A lone phenylalanine, set in a loop, stands out among the charged and aliphatic side chains of this binding site. It belongs to the target, the GTP-dependent dephospho-CoA kinase of a Candidatus Helarchaeota archaeon, and the binder is a helical miniprotein of 94 residues. All structures and binding effects here come from computation rather than measurement.

Target sequence: MEKRKHILRLTEELRIILKKPLGLLIEGTEKETTKKAVKLLDGKKPPLIVAVGDVCVRSLLQRNVKLDVSIIDGKTLRTSNEVVDVPADISLEVENPQGYLVPEVWDNIKKAYKSRIRTEIFVKGEEDLLTLPCVLLAPLKSIVFYGQPSIPSFNMTTGLVMITVTKDKYTEFEEYLNAMEIVDKI

Starting binder sequence: MDDDDDDDDDDSEARRAFRREIIEILKKFDDGDPDEDDLIDLLREAIRSAKGADSRERKLWKILLRRFRDGGSSEEVRELFEDMLEALDRKRRS

The two are predicted to dock like this:
Amino acid sequence: MEKRKHILRLTEELRIILKKPLGLLIEGTEKETTKKAVKLLDGKKPPLIVAVGDVCVRSLLQRNVKLDVSIIDGKTLRTSNEVVDVPADISLEVENPQGYLVPEVWDNIKKAYKSRIRTEIFVKGEEDLLTLPCVLLAPLKSIVFYGQPSIPSFNMTTGLVMITVTKDKYTEFEEYLNAMEIVDKI
Amino acid sequence: MDDDDDDDDDDSEARRAFRREIIEILKKFDDGDPDEDDLIDLLREAIRSAKGADSRERKLWKILLRRFRDGGSSEEVRELFEDMLEALDRKRRS
């Protein structure tokens, strides 16, 4: 099945399952987690380093992590004259409504990955689900970061999730796509 | 109080069966938290019992098995199932 050609809806059951971190959870404040992330990157040469989410992007940039692709919705980075410069040579834009994964997302991420220069993708809507195509389209050994929000019911504090792209992750994330619901329209 | 006819289609029946399996698993937690091996066996049984080889519910059980084989406490599993039960019950008026 070519799920990537379809509008996919994240069902509530799957959303609940996916609350558990999709990679290595680094718990702590932004400063603590990014310091650990830099240490974990030391000596590695990933083909791509990707970050999803405004806070995740900002905190990694403040630690001088060179992001190849940044996925943002602008809601945090635009507040109150805060000067967080997202260095990007190309800016792409895609609409992705909350709770959905639209086909255009795949083409935008492919374009960003092929550009070979720093690219930001600005998402009108919600960017969280873009983590799935970011992993599935990335070369092996690439790194995808996203932020883990506080989940009080699990006593889980905020954190940073670091996904190393492996063949097992391709299989795992394809299973998530296959469990999403195909819809004709939003 | 059902505003919808629960016998309208096969998807409705599959959802109710999925819900019942979750309730049965949660009952095992009431008798004492199952260890990792017991949880894996419960999830394997849920996969076997699910209707349709490619049904959405069977896919969800397989994803759950994968995620908990890679690590997870009994408490995390219990809370996940409680959240899923609440989501399935959202047809009730709130």

That phenylalanine is the target's Phe154. The site also includes a helix bearing Glu13, Ile16, Ile17 and Lys19, a loop bearing Lys20, and another helix bearing Glu172, Glu175 and Tyr176. The starting binder meets it with its third and fourth helices. Each step mutates the best design so far and is compared with it.

Is the p.Asp83Glu variant better, worse or the same as the starting design at binding the target?

Result: Better, by prediction, and the mutation is kept. In the binder's fourth helix, aspartate and glutamate both lie against the target's Ile16 and form a salt bridge with its Lys19. The partners do not change, so the contacts alone do not explain the gain. Glutamate's extra methylene may let it reach the lysine more comfortably, and it generally suits a helix better.

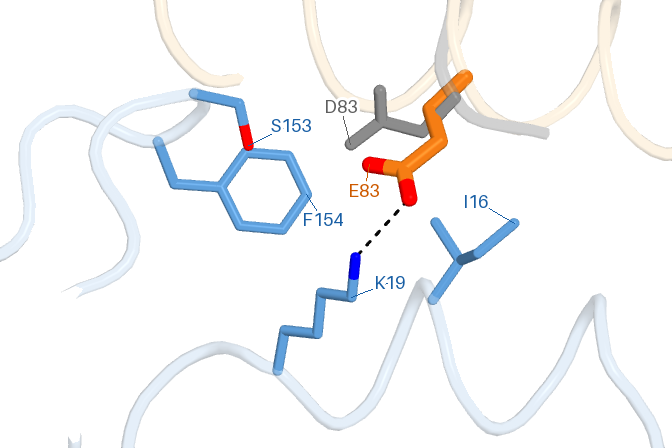
Binder p.Asp83Glu near the target's Ile16, Lys19 and Phe154, with the old side chain gray, the new one orange and target residues blue. The close-ups each come from a single predicted structure, whose polar contacts are dashed; the discussion ignores those that don't recur across predictions.

Up, down or flat: binding after p.Arg56Lys with p.Glu79Asp?

Result: Far down in the prediction, so neither is kept. Beforehand, Arg56 in the binder's third helix only grazes the target's Thr11, Ala179 and Glu181, while Glu79 in the fourth rests on the target's Phe154. Afterwards the binder cannot be placed reliably, leaving no new contacts to read. Both mutations preserve charge but shorten reach, and this step cannot say which matters.

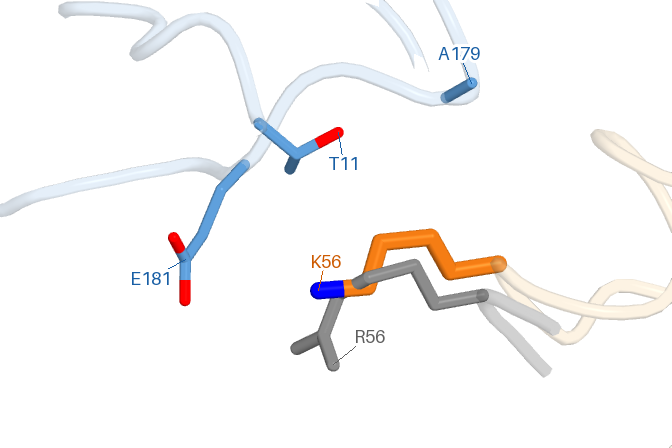
Binder p.Arg56Lys with the target's Thr11, Ala179 and Glu181.

Does p.Leu80Ile tend to improve or spoil binding?

Result: It is predicted to improve it, and is carried forward. Leucine here in the fourth helix touches the target's Ile17, whereas isoleucine leans on the target's Lys20. The binder's Glu76 and Glu79 also engage that lysine, and its Ile63 picks up the target's Ile17, although its Leu88 leaves the target's Glu13. Branching closer to the backbone may help the helix settle around the lysine, which offers a hydrocarbon stem as well as a charged tip.

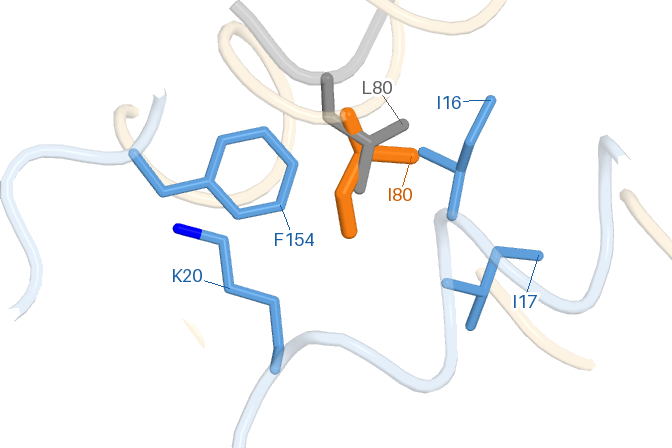
Binder p.Leu80Ile with the target's Ile16, Ile17, Lys20 and Phe154.

Can p.Leu60Ile with p.Glu76Asp be regarded as beneficial for engaging the target?

Result: Yes, the pair is computed to be beneficial, and both stay. In the third helix, Leu60 by now touches only the target's Glu13, while isoleucine also covers its Leu14 and Ile17. In the fourth, Asp76 keeps the glutamate's contact with the target's Lys20 and adds a salt bridge to it. The binder's Phe18 and Arg56 also engage the target's Glu13, and Arg56 meets the target's Thr11. Fuller hydrophobic cover and a better placed charge are both plausible causes, and neither can take sole credit.

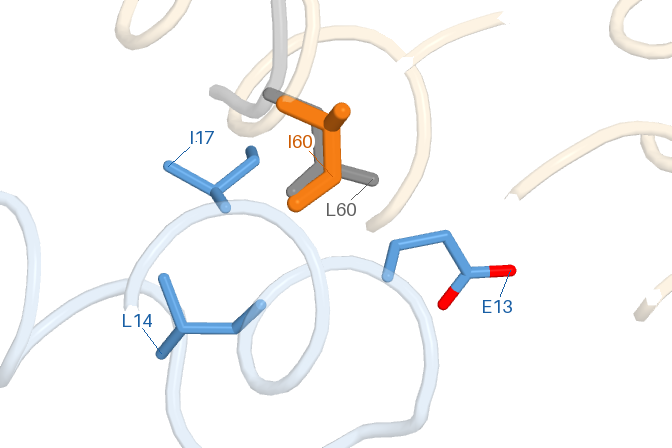
Binder p.Leu60Ile with the target's Glu13, Leu14 and Ile17.

Is p.Glu79Asp on its own better, worse or the same as the best design so far?

Result: About the same in the model, and it is not adopted. The shorter acid still pairs with the target's Lys20 and touches its Phe154, and the binder's Arg67 gains a hydrogen bond to that lysine's backbone. This tolerance casts suspicion on p.Arg56Lys for the earlier collapse, though the surrounding design has changed since then.

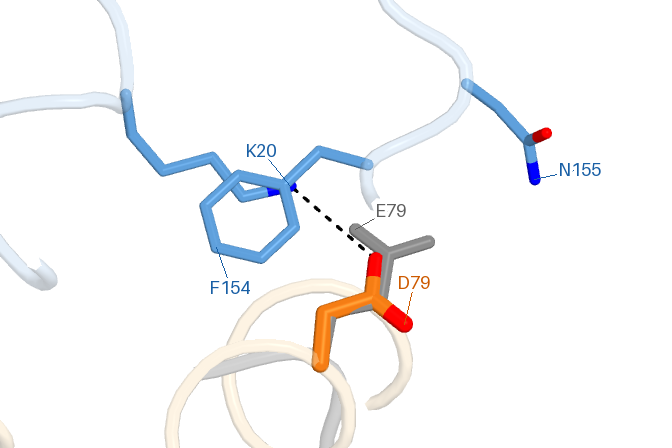
Binder p.Glu79Asp with the target's Lys20, Phe154 and Asn155.

Up, down or flat: binding after p.Glu79Val?

Result: Predicted binding is flat, and glutamate stays. Valine gives up the salt bridge to the target's Lys20 and sits against its Ser153 and Phe154. Nearby, the binder's Ile80 loses the target's Ile17 and Lys20, while the binder's Arg67 gains a salt bridge to the target's Glu172. Gains may offset losses, but charge at this position appears dispensable.

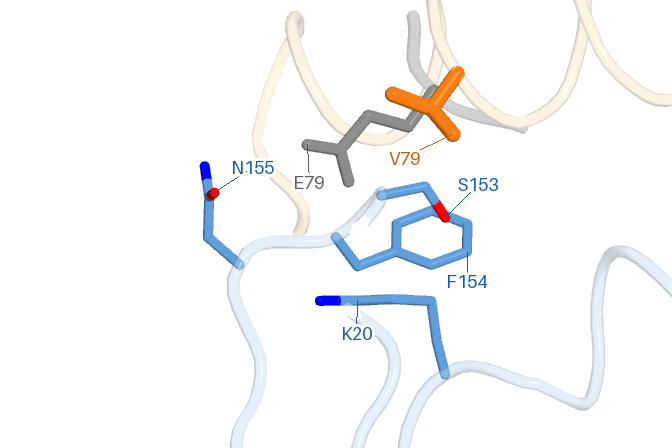
Binder p.Glu79Val with the target's Lys20, Ser153, Phe154 and Asn155.

Does p.Arg15Asp with p.Ile80Thr tend to improve or spoil binding?

Result: The pair is expected to spoil it, and is dropped. Arg15, in the binder's first helix, forms a salt bridge with the target's Glu13, and aspartate puts a negative charge beside that acid instead. The binder's Ile80 nestles against the target's Ile17 and Lys20, which the smaller, polar threonine hardly reaches. Charge repulsion, lost packing or both could account for the decline.

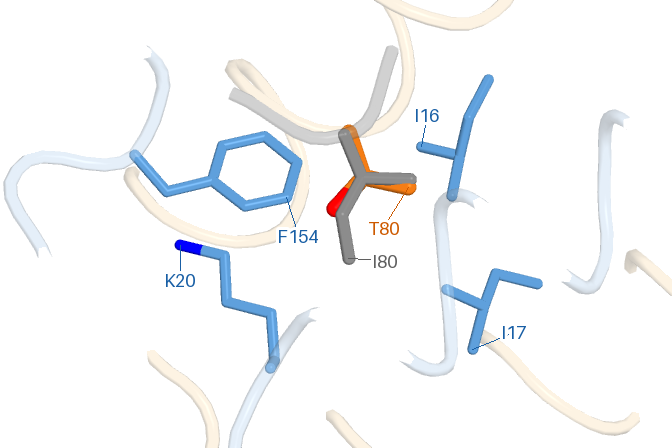
Binder p.Ile80Thr with the target's Ile16, Ile17, Lys20 and Phe154.

Can p.Lys59Thr with p.Glu79Tyr be regarded as beneficial?

Result: No, the pair is predicted to be highly detrimental, and is discarded. Lys59, in the third helix, hydrogen bonds to the backbone of the target's Asn178 and touches its Ala179, though it lies near the like-charged target Lys3. Threonine retains only the alanine contact. Tyr79 trades the salt bridge with the target's Lys20 for a hydrogen bond to its Ser153, and lies against Ser153 and Phe154. The binder's Arg56 also loses the target's Thr11 and Glu13. Since valine sheds the same Lys20 bridge harmlessly, the ring's bulk or the change at binder position 59 is a likelier cause.

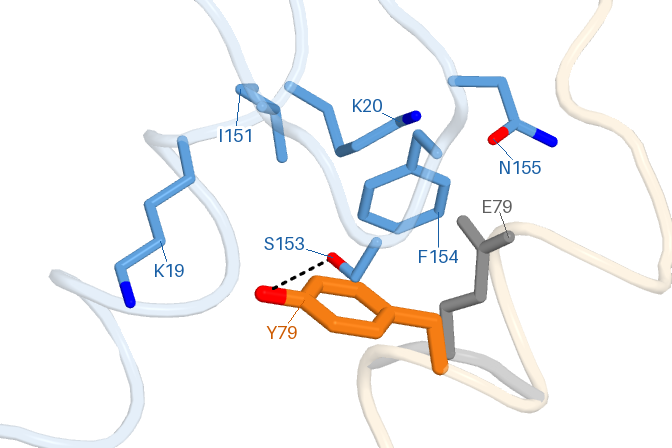
Binder p.Glu79Tyr with the target's Lys19, Lys20, Ser153 and Phe154.

Is the variant with p.Gly72Leu and p.Glu75Gln better, worse or the same as the best design so far?

Result: Better, as modelled, and both are retained. Gly72, in the loop between the third and fourth helices, has no lasting contact with the target, whereas leucine lies against the target's Lys20. The binder's Arg67 also gains a hydrogen bond to that lysine's backbone. Position 75, in the fourth helix, makes no steady contact with either side chain. The leucine is the more obvious explanation, but removing a negative charge could contribute too.

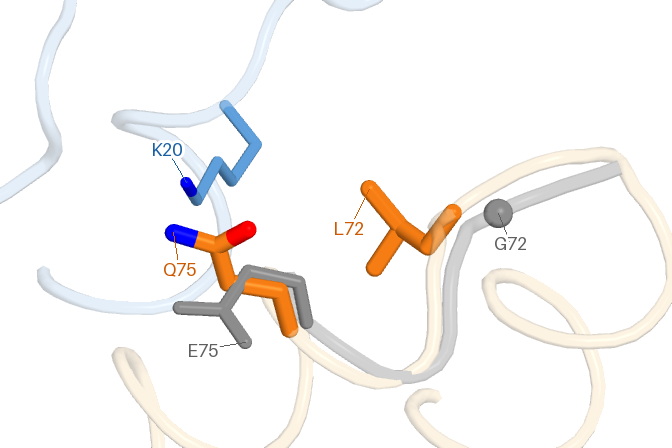
Binder p.Gly72Leu and p.Glu75Gln with the target's Lys20.

Up, down or flat: binding after p.Asp76Ser with p.Glu79Asp?

Result: Flat in the computation, so neither is taken up. Ser76 replaces the salt bridge to the target's Lys20 with a hydrogen bond, while Asp79 maintains its own bridge to that lysine and its contact with the target's Phe154. The binder's Arg67 loses hydrogen bonds to the backbone of the target's Ile17 and Lys20. A neutral polar partner seems adequate at position 76, at least with an acid nearby.

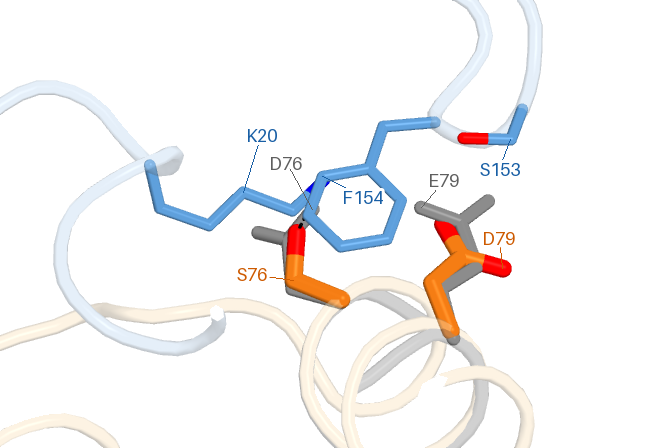
Binder p.Glu79Asp and p.Asp76Ser with the target's Lys20, Ser153 and Phe154.

Does p.Met84Tyr tend to improve or spoil binding?

Result: It spoils predicted binding, and methionine stays. Met84, in the fourth helix, spreads across the target's Glu13, Ile16 and Ile17. Tyrosine touches the same residues and adds a hydrogen bond to the backbone of Glu13, but the binder's Arg15 loses its salt bridge to that glutamate. A rigid ring probably fits this surface less well than a flexible chain, despite the extra bond.

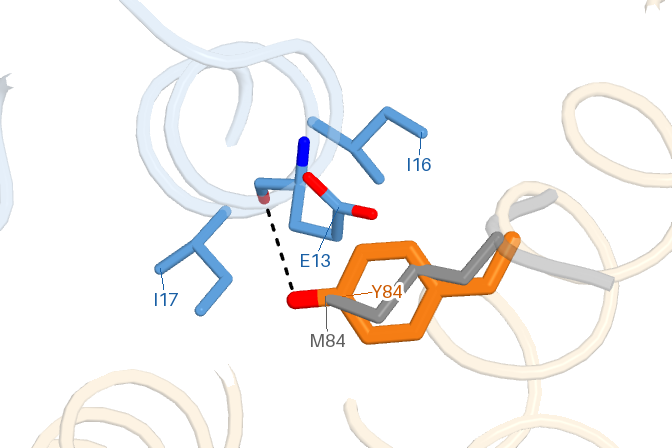
Binder p.Met84Tyr with the target's Glu13, Ile16 and Ile17.

Can p.Gly52Lys be regarded as beneficial?

Result: No, it is predicted to be inconsequential, and is left out. Neither glycine nor lysine in this binder loop makes lasting contact with the target, so the added charge presumably finds no partner there.

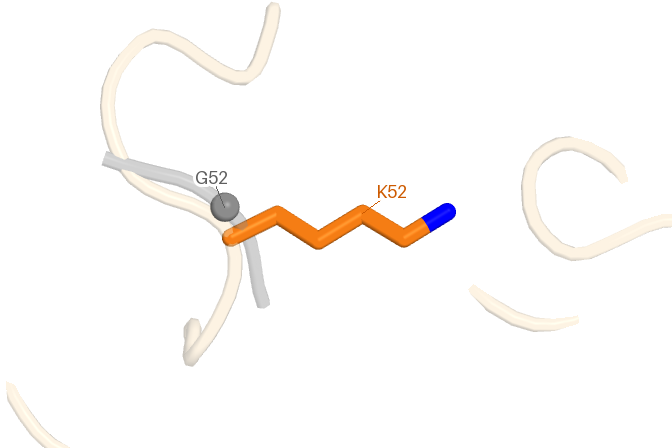
Binder p.Gly52Lys, with no target residue close enough to be drawn.

Is the variant with p.Ile63Met and p.Met84Ile better, worse or the same as the best design so far?

Result: Worse, by prediction, and it is set aside. Ile63, in the third helix, touches the target's Ile17, Glu175 and Tyr176, while methionine keeps Tyr176 but shifts toward Leu14 and Ala179. Ile84 holds the target's Glu13 and Ile16 but misses Ile17. The binder's Phe18, Lys59 and Ile60 each give up some packing too. Both mutations withdraw from the target's Ile17, which suggests that shape matters even when overall composition is unchanged, though their effects cannot be separated.

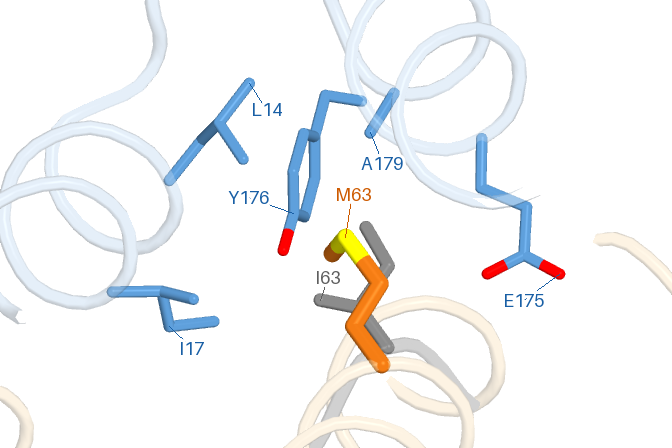
Binder p.Ile63Met with the target's Leu14, Ile17, Glu175, Tyr176 and Ala179.

Up, down or flat: binding after p.Asp3Ser with p.Glu79Asp?

Result: Computed binding is flat, and neither is kept. Position 3, in the binder's acidic N-terminal tail, has no steady target contact before or after. Asp79 stays on the target's Phe154 but this time lacks the bridge to its Lys20, and the binder's Ile80 also slips off that lysine. Again the bridge from position 79 looks optional.

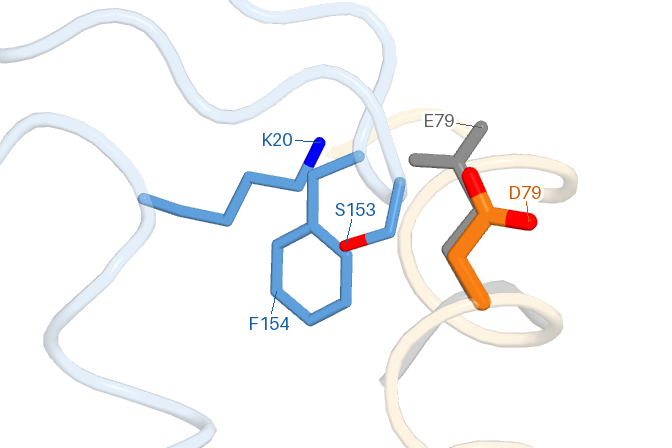
Binder p.Glu79Asp with the target's Lys20, Ser153 and Phe154.

Does p.Lys91Arg tend to improve or spoil binding?

Result: It seems to do neither in the model, and lysine remains. Neither side chain, near the end of the fourth helix, steadily touches the target. The binder's Arg56 loses its contacts with the target's Thr11 and Glu13 at no evident cost, a caution against reading much into those particular contacts.

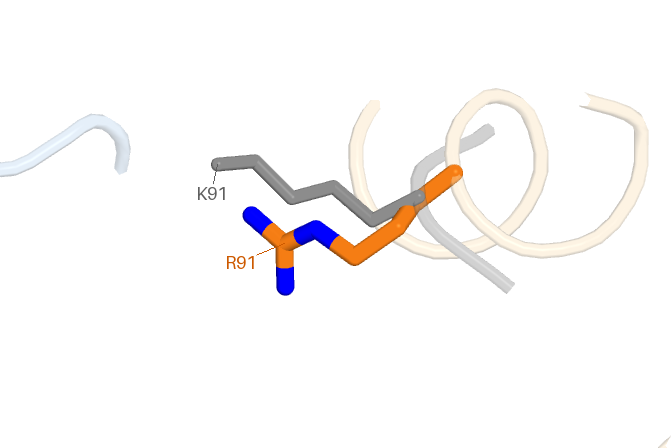
Binder p.Lys91Arg, with no target residue close enough to be drawn.

Can p.Lys59Asn be regarded as beneficial?

Result: No, its predicted effect is negligible, and it is not adopted. Asparagine merely brushes the target's Asn178 and Ala179, giving up the lysine's hydrogen bond and packing there. Losing that bond is therefore unlikely to explain the large drop with p.Lys59Thr and p.Glu79Tyr. Suspicion shifts toward the tyrosine, although an effect peculiar to threonine remains possible.

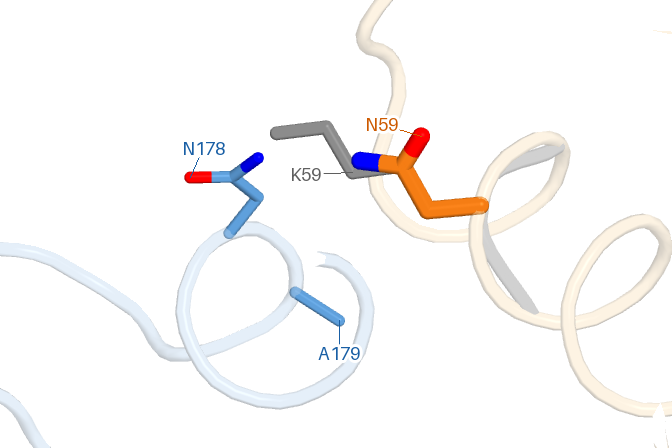
Binder p.Lys59Asn with the target's Asn178 and Ala179.

The best design overall carries p.Leu60Ile, p.Gly72Leu, p.Glu75Gln, p.Glu76Asp, p.Leu80Ile and p.Asp83Glu. It is predicted to bind far better than the starting design, with a confidently modelled interface.

Final binder sequence: MDDDDDDDDDDSEARRAFRREIIEILKKFDDGDPDEDDLIDLLREAIRSAKGADSRERKIWKILLRRFRDGLSSQDVREIFEEMLEALDRKRRS

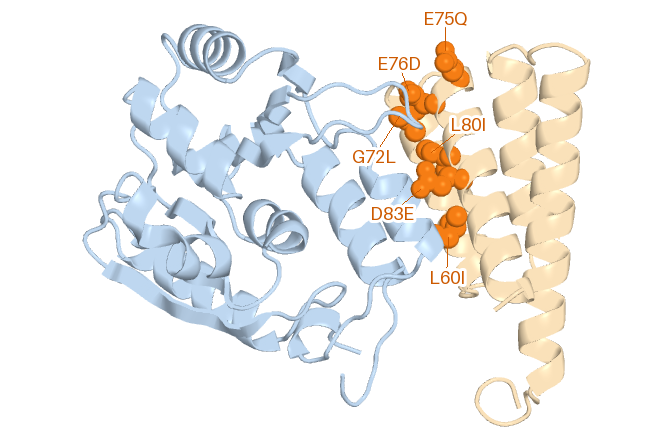
The whole final complex, with the target pale blue, the binder pale orange and side chains that differ from the start as orange spheres.

What does this target want from a binder? The predictions favor close aliphatic cover of its Ile17, supplied by the binder's Ile60, Ile63, Leu64, Ile80 and Met84. They also favor surrounding the target's Lys20 with the binder's Leu72 and Ile80, plus an acid or small polar side chain at position 76. Around this core, glutamate is preferred to aspartate at binder position 83, facing the target's Lys19. The binder's Arg15 and Arg56 pair with the target's Glu13, and its Arg66 with the target's Glu175. The binder's Arg67 hydrogen bonds to the target's Tyr176 and to the backbone around Lys20, though neither it nor Arg66 is varied here.

Binder position 79, beside the target's Phe154, accepts glutamate, aspartate or valine, and changes at binder positions 3, 52 and 91 appear to offer little. The predictions most directly disfavor tyrosine at binder position 84. On the weaker evidence of paired mutations, they also advise against lysine at 56, tyrosine at 79, threonine at 80, an acid facing the target's Glu13, and swaps that uncover its Ile17.